The target is an ABM domain-containing protein from bacteria.

Target sequence: MLIVTGYMHIDPADLAEFLGALQVLAVATRQRAGNVSYDVAVTDPAAGRLLISERWSDQSALSAHLEAPDTQAFVARWQGRMEGDIRKYDAFNERDLIKR

Starting minibinder: SKKEDILVLLAEVMTIVKSPKDREELFKLLAQIYSKKEIEKAIDEIEEELAVKGFQKALGISEEKARELFIEMMSDEGFLKLLEKALR

Modelled complex:
């Protein structure tokens, strides 16, 4: 499993537009084969800072998402208007945080 | 403008998200971003030229395609009714 997580910064004046467009992409992305979860949250509105958290079954599913026309259109629209520090991790040994 | 941004978002929902259930969920999320009042105002005070300009810029489409998209959005009674329902 892959975990993709990190932060994005956008001009605070663009935050509502960016978040709206990103939520549309997120809804579509959750329907993609191999997406386990896709979530975004504003963590600091004044800084234009957002958290993104994604889980993908494998690299093939993640690659298909990154190559999809709607993903590419989003990236093209926001290229040069956003800064991101988003990392990918291999994840294994999934278990409940709190033991039963 | 907020009106232009809201109209672009609605057009994106219409073109990208096809399921009525997913559309309704997304409309409720958008109402939290812009408020129900702001969305209702954008629809009530809709201006074709503002929408067409916004669609061209944000979606990277021709003026002709942007006008077709605007007409499609404004003539889709099911889409508009679902939006109205989600804002209640």
């Amino acid at each position: 499993m892959l975990i993709v997580t990190g932060y994005m910064h956008i001009d605070p004046a663009d935050l509502a537009e960016f978040l709206g467009a990103l939520q549309v992409l997120a809804v579509a992305t959750r329907q993609r084969a191999g997406n386990v979860s896709y979530d975004v949250a504003v963590t600091d509105p004044a800084a234009g800072r957002l958290l993104i958290s994604e889980r993908w079954s494998d690299q093939s599913a993640l690659s298909a998402h990154l190559e999809a026309p709607d993903t590419q259109a989003f990236v093209a629209r926001w290229q040069g208007r956003m800064e991101g520090d988003i990392r990918k991790y291999d994840a294994f040994n999934e278990r409940d945080l709190i033991k039963r | 403008s907020k009106k232009e941004d809201i109209l672009v978002l609605l057009a994106e929902v219409m073109t990208i998200v096809k399921s009525p259930k997913d559309r309704e969920e997304l409309f409720k999320l958008l109402a939290q971003i812009y408020s129900k009042k702001e969305i209702e105002k954008a629809i009530d005070e809709i201006e074709e030229e503002l929408a067409v300009k916004g669609f061209q810029k944000a979606l990277g489409i021709s003026e002709e395609k942007a006008r077709e998209l605007f007409i499609e959005m404004m003539s889709d009674e099911g889409f508009l009714k679902l939006l109205e329902k989600a804002l209640r």

Every structure and every change in binding described here is a prediction, not a measurement.

## Variant 1: Y34K

The starting design is our first reference. In its second helix, Y34 rests against target A16 and hydrogen-bonds to the backbone of target E17. Y34K swaps that tyrosine for lysine.

The predicted effect on binding is strongly unfavorable. The variant has no reliable placement on the target, perhaps because a flexible, charged chain cannot stand in for the ring and its hydroxyl.

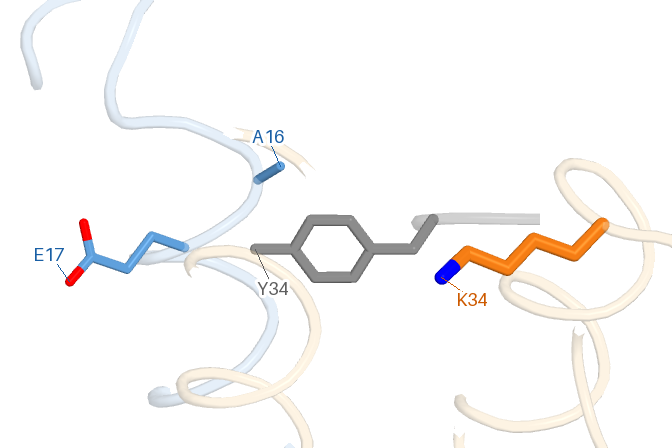
Y34K overlaid on the reference pose near target A16 and E17, with the old side chain gray, the new one orange and target residues blue. Each close-up shows one of several predicted models, with close polar atoms joined by dashes; the description keeps to bonds found in a majority of the models.

## Variant 2: D5K and V17G

D5K reverses a negative charge in binder helix 1 that lies against the target's negative E17. V17G removes a loop side chain that touches target V27.

With these mutations, predicted affinity falls sharply, and the binding mode is uncertain. Lysine ought to suit a neighboring glutamate, while glycine sacrifices packing and may loosen the loop, but neither is tested alone.

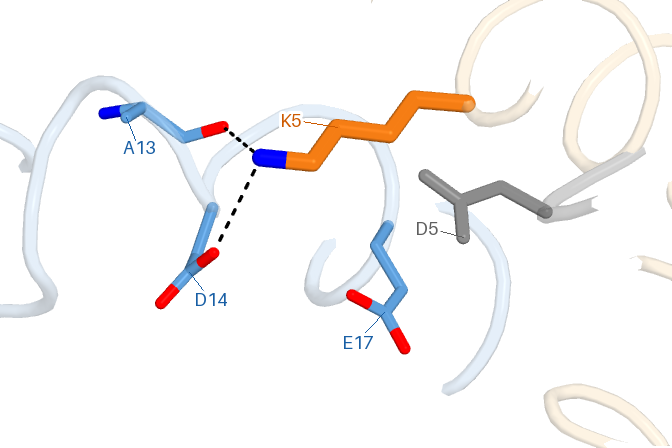
D5K with target A13, D14 and E17.

## Variant 3: Y34T

Y34T puts a small threonine where the binder's tyrosine meets target A16 and E17.

The mutation renders the binder far less potent in the prediction, with no convincing bound arrangement. Threonine keeps a hydroxyl, but probably lacks the reach to use it as tyrosine does.

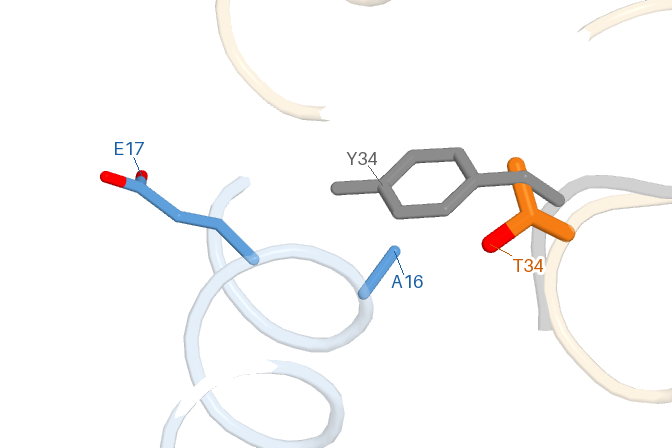
Y34T overlaid on the reference pose, beside target A16 and E17.

## Variant 4: D5N

D5N turns the binder's aspartate next to target E17 into a neutral amide of similar size.

Predicted engagement of the target strengthens, and this variant becomes the reference. N5 still leans on target E17, so the likely benefit is keeping the contact while shedding a repulsion felt by the short aspartate.

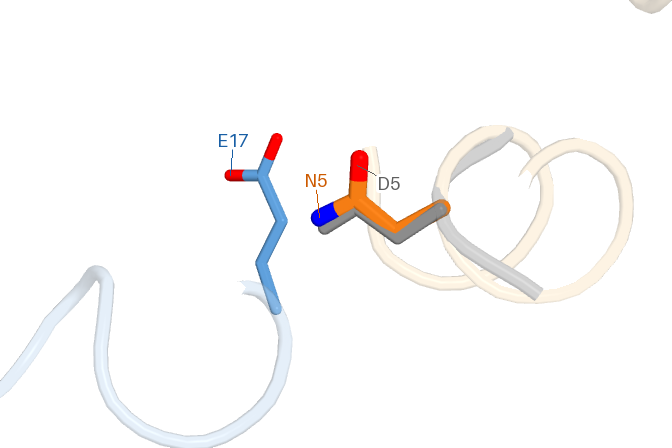
D5N beside target E17.

## Variant 5: V13A

V13, in binder helix 1, only grazes target V24. V13A trims it to alanine.

In short, the prediction is a major setback, and no dependable pose emerges. So faint a contact hardly explains the loss; valine may instead support the binder's own fold.

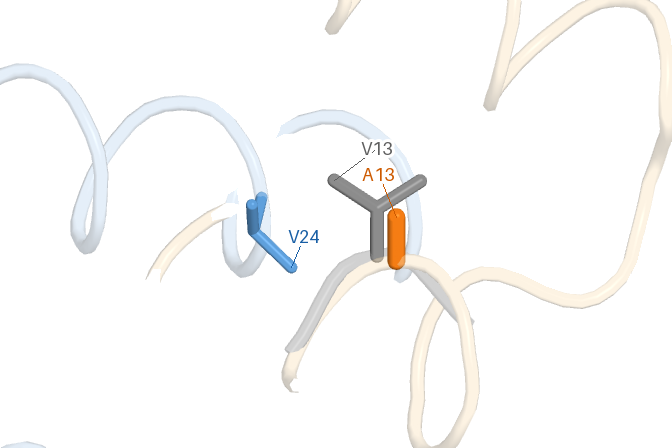
V13A overlaid on the reference pose, near target V24.

## Variant 6: A58T

A58, in binder helix 4, sits at the edge of contact with target R77. A58T introduces a branched, polar side chain.

The computed effect on binding is unfavorable, and the binder's placement becomes uncertain. The contacts offer no clear cause, though threonine is generally less comfortable in a helix than alanine.

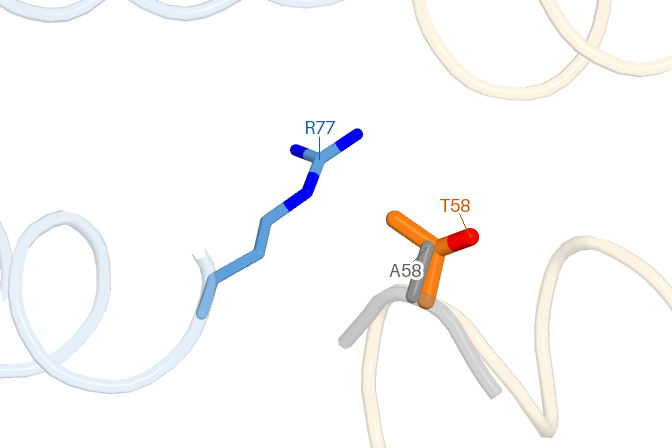
A58T near target R77.

## Variant 7: V13W

V13W replaces the binder valine that brushes target V24 with a bulky tryptophan.

Modified this way, the binder loses much of its predicted affinity and has no well-defined pose. Since both shrinking and enlarging V13 fare badly, the space here may be closely fitted to valine.

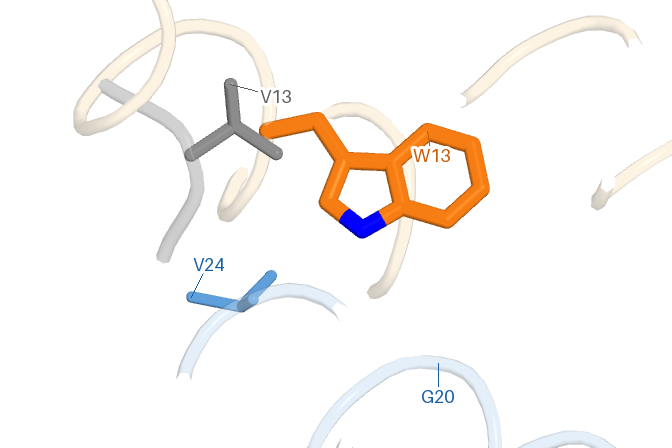
V13W with target G20 and V24.

## Variant 8: I16M and D22E

I16, in binder helix 1, lies against target V24, while D22, in helix 2, touches target V27. I16M and D22E lengthen both side chains.

The pair makes the binder less potent at binding in the model. Yet M16 reaches target V24, L25, A28 and D70, and E22 keeps target V27 while hydrogen-bonding to Q31. These added contacts do not explain the decline, although pinning down flexible chains may cost more than it returns.

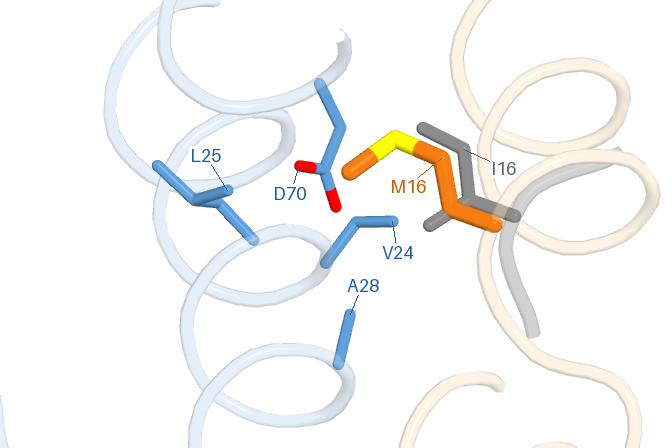
I16M with target V24, L25, A28 and D70.

## Variant 9: I16W

I16W places a broad aromatic ring where the binder's isoleucine touches target V24.

Modelled engagement intensifies greatly, and the reference now carries D5N and I16W. W16 keeps target V24 and extends to P69, D70 and A73, on another target helix. Elsewhere, binder E25 gains a salt bridge to target R30. The rigid ring probably covers surface that isoleucine cannot reach, and may settle the whole binder into a better position.

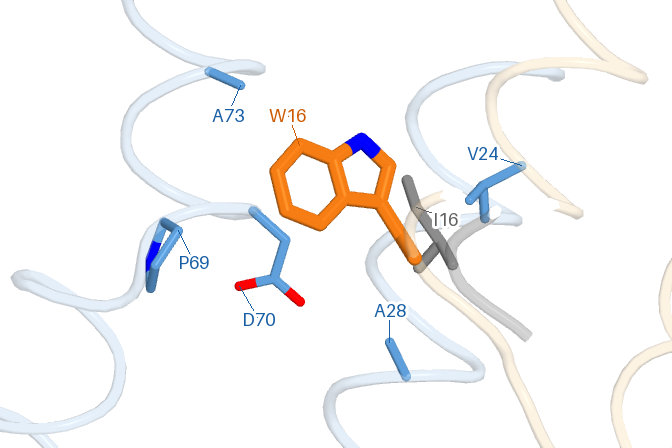
I16W with target V24, A28, P69, D70 and A73.

## Variant 10: I33H

I33, in binder helix 2, nestles against target A16 and L19. I33H substitutes a more polar ring.

The predicted verdict is a large setback. H33 holds on to target L19 but loses A16. Binder Y34 also parts from target A16, and binder D22 from target Q31, which it touches in the reference. Histidine seems to fit this nonpolar patch poorly enough to disturb even distant contacts.

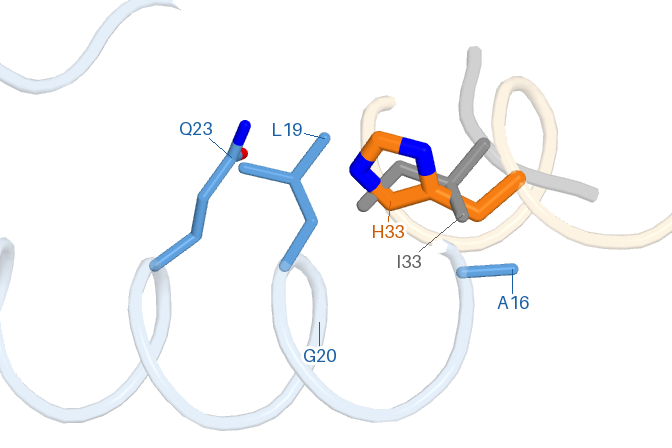
I33H with target A16, L19, G20 and Q23.

## Variant 11: W16K

W16K exchanges the binder tryptophan spanning target V24, P69, D70 and A73 for lysine.

The expected effect on binding is highly unfavorable, and the model cannot place the binder with confidence. Lysine could in principle pair with target D70, but that seems a poor substitute for a wide, flat packing surface.

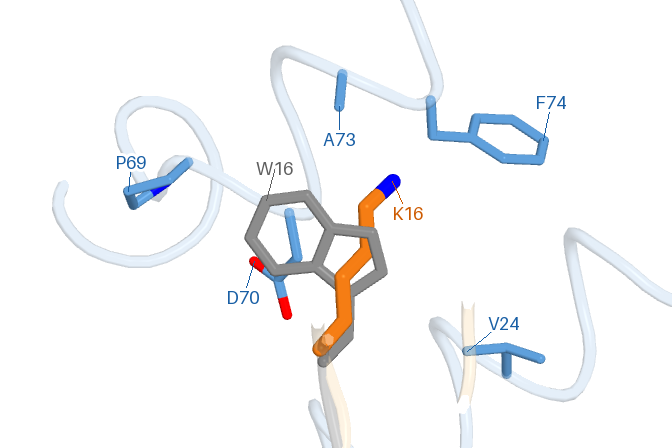
W16K overlaid on the reference pose, with target V24, P69, D70, A73 and F74.

## Variant 12: V8L and W16N

V8L enlarges a residue in binder helix 1 that just skims target R77. W16N puts a small amide in place of the ring covering target V24, P69, D70 and A73.

Through these mutations, computed affinity drops steeply, leaving no trustworthy pose. Losing tryptophan is the likelier cause given W16K, but the role of V8L cannot be separated out.

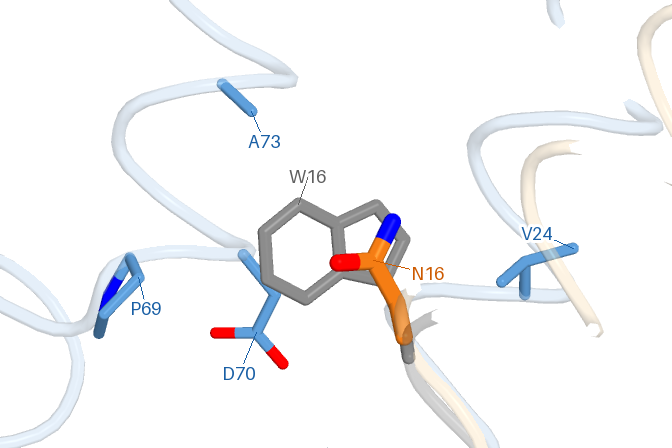
W16N overlaid on the reference pose, with target V24, P69, D70 and A73.

## Variant 13: W16L

W16L keeps the binder side chain facing target V24, P69, D70 and A73 hydrophobic, but makes it smaller.

This leaves the binder much less potent in the prediction. L16 touches target V24 and D70 but falls short of P69 and A73. Binder E12 also loses target V24, binder D22 loses target Q31, and the salt bridge from binder E25 to target R30 breaks. The site appears to need size and shape as well as hydrophobicity.

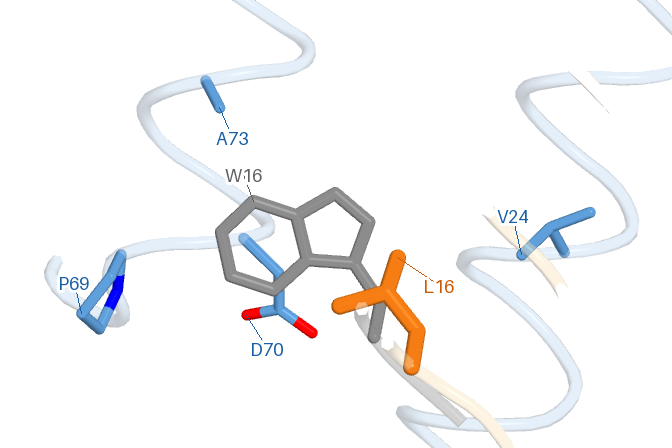
W16L with target V24, P69, D70 and A73.

## Variant 14: L26F

L26, in binder helix 2, sits against target Q23, V24 and V27. L26F replaces it with phenylalanine.

Predicted engagement wanes dramatically. F26 retains target Q23 and V24 but loses V27, which binder E25 now touches. A flat ring probably fits less snugly than branched leucine, so the appetite for aromatic bulk at position 16 does not seem to extend here.

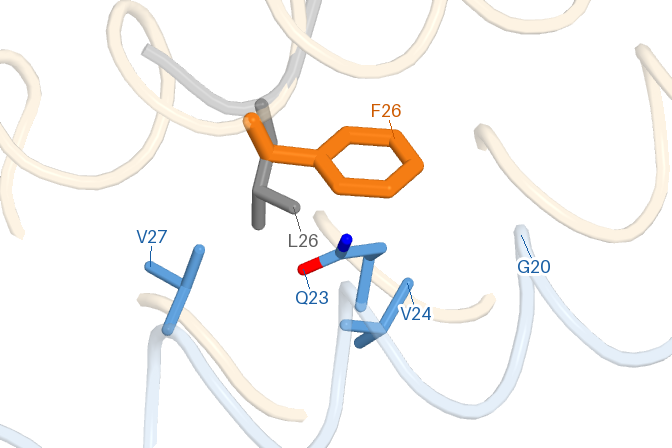
L26F with target G20, Q23, V24 and V27.

## Variant 15: Y34V

In the current reference, binder Y34 rests on target A16. Y34V offers a compact, nonpolar replacement.

The modelled result is a severe setback, with no settled binding mode. Charged, polar and nonpolar substitutes have now all fared badly, which suggests that tyrosine's long aromatic shape matters.

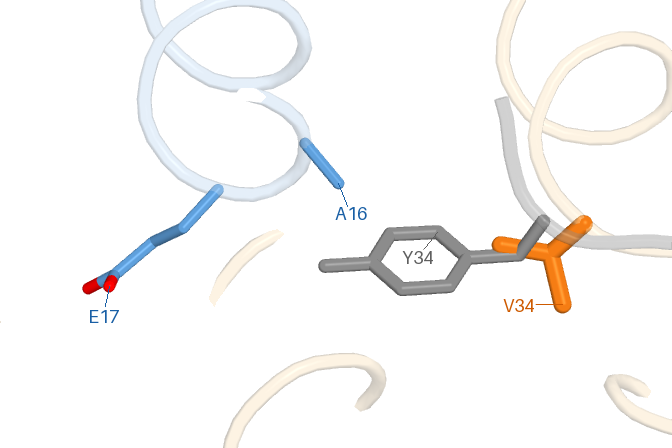
Y34V overlaid on the reference pose, beside target A16 and E17.

## Variant 16: N5E and A58D

Binder N5 touches target E17, and binder A58 lies just within reach of target R77. N5E and A58D make both positions acidic.

The predicted effect on binding is favorable, and both mutations join I16W in the new reference. E5 still rests on target E17, but both E5 and D58 put negative charge near that glutamate, and binder E12 loses its contact with target V24.

These contacts do not explain the gain, and neither mutation can be credited alone. The result also tempers the lesson of D5N: position 5 need not be neutral, perhaps because glutamate has more freedom than aspartate to orient its charge.

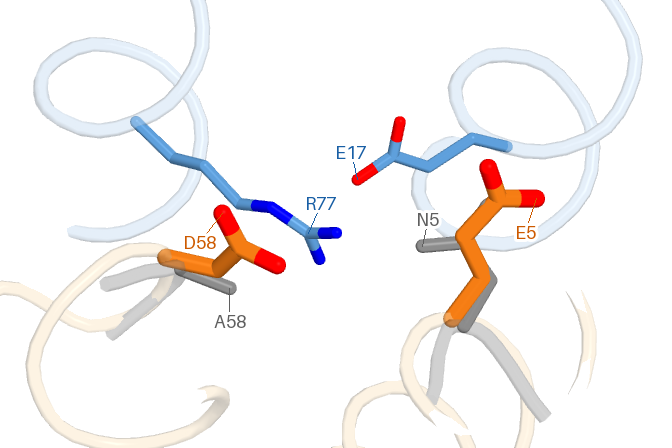
N5E and A58D with target E17 and R77.

## Variant 17: E5Y and L29S

E5Y replaces the binder glutamate beside target E17 with tyrosine. L29S shrinks a leucine in binder helix 2 that lies against target Q23.

With this pair, expected affinity falls a long way, and the bound arrangement is unclear. Serine may give up packing and weaken the helix, or tyrosine may crowd its neighbors; this variant cannot tell us which.

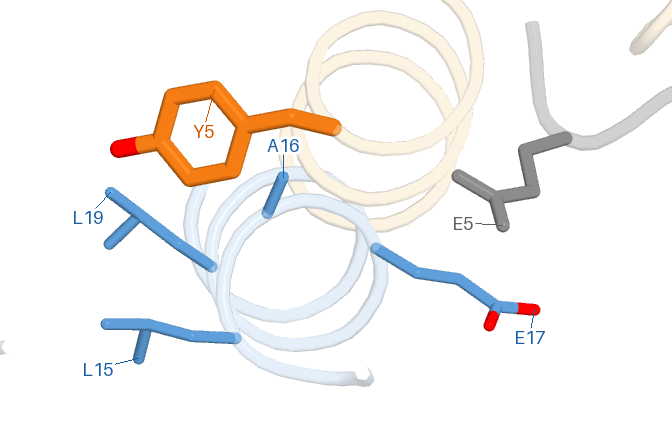
E5Y with target L15, A16, E17 and L19.

## The resulting design

The best design is variant 16, which differs from the start by D5E, I16W and A58D. It is predicted to bind far better than the starting design, and its interface is modelled with confidence.

Final sequence: SKKEEILVLLAEVMTWVKSPKDREELFKLLAQIYSKKEIEKAIDEIEEELAVKGFQKDLGISEEKARELFIEMMSDEGFLKLLEKALR

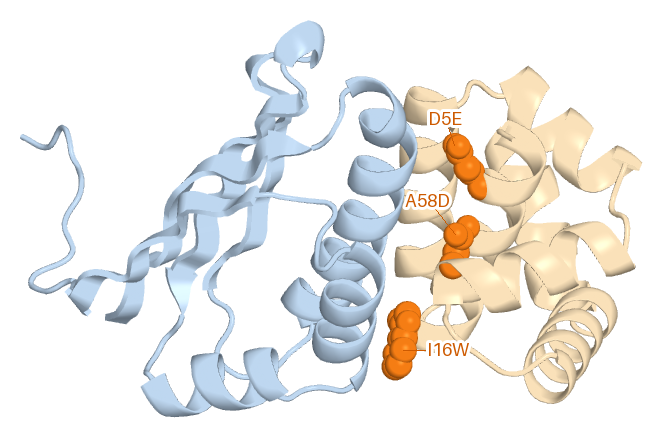
The whole final complex, with the target pale blue, the binder pale orange and the side chains that differ from the start as orange spheres.

## What this target wants

The predictions favor a large aromatic residue at binder position 16. Tryptophan gives the clearest gain and, in the final design, covers target P69, D70 and A73. Leucine and lysine are poor replacements.

Along binder helix 2, they favor closely fitted hydrophobic side chains: L26 against target Q23, V24 and V27, I33 against target A16 and L19, and Y34 on target A16 with a hydrogen bond to the E17 backbone. Binder L9, L29 and L30 add packing around target G20, A21 and Q23, while binder E12 and E25 form salt bridges to target R77 and R30, respectively. None of these supporting residues is tested on its own.

Charge near target E17 follows no simple rule: the predictions prefer asparagine to aspartate at binder position 5, and glutamate paired with D58 better still. They are clearer about what to avoid in the binder: shrinking W16, replacing Y34 with a nonaromatic residue, putting histidine at 33 or phenylalanine at 26, and moving V13 far from valine's size.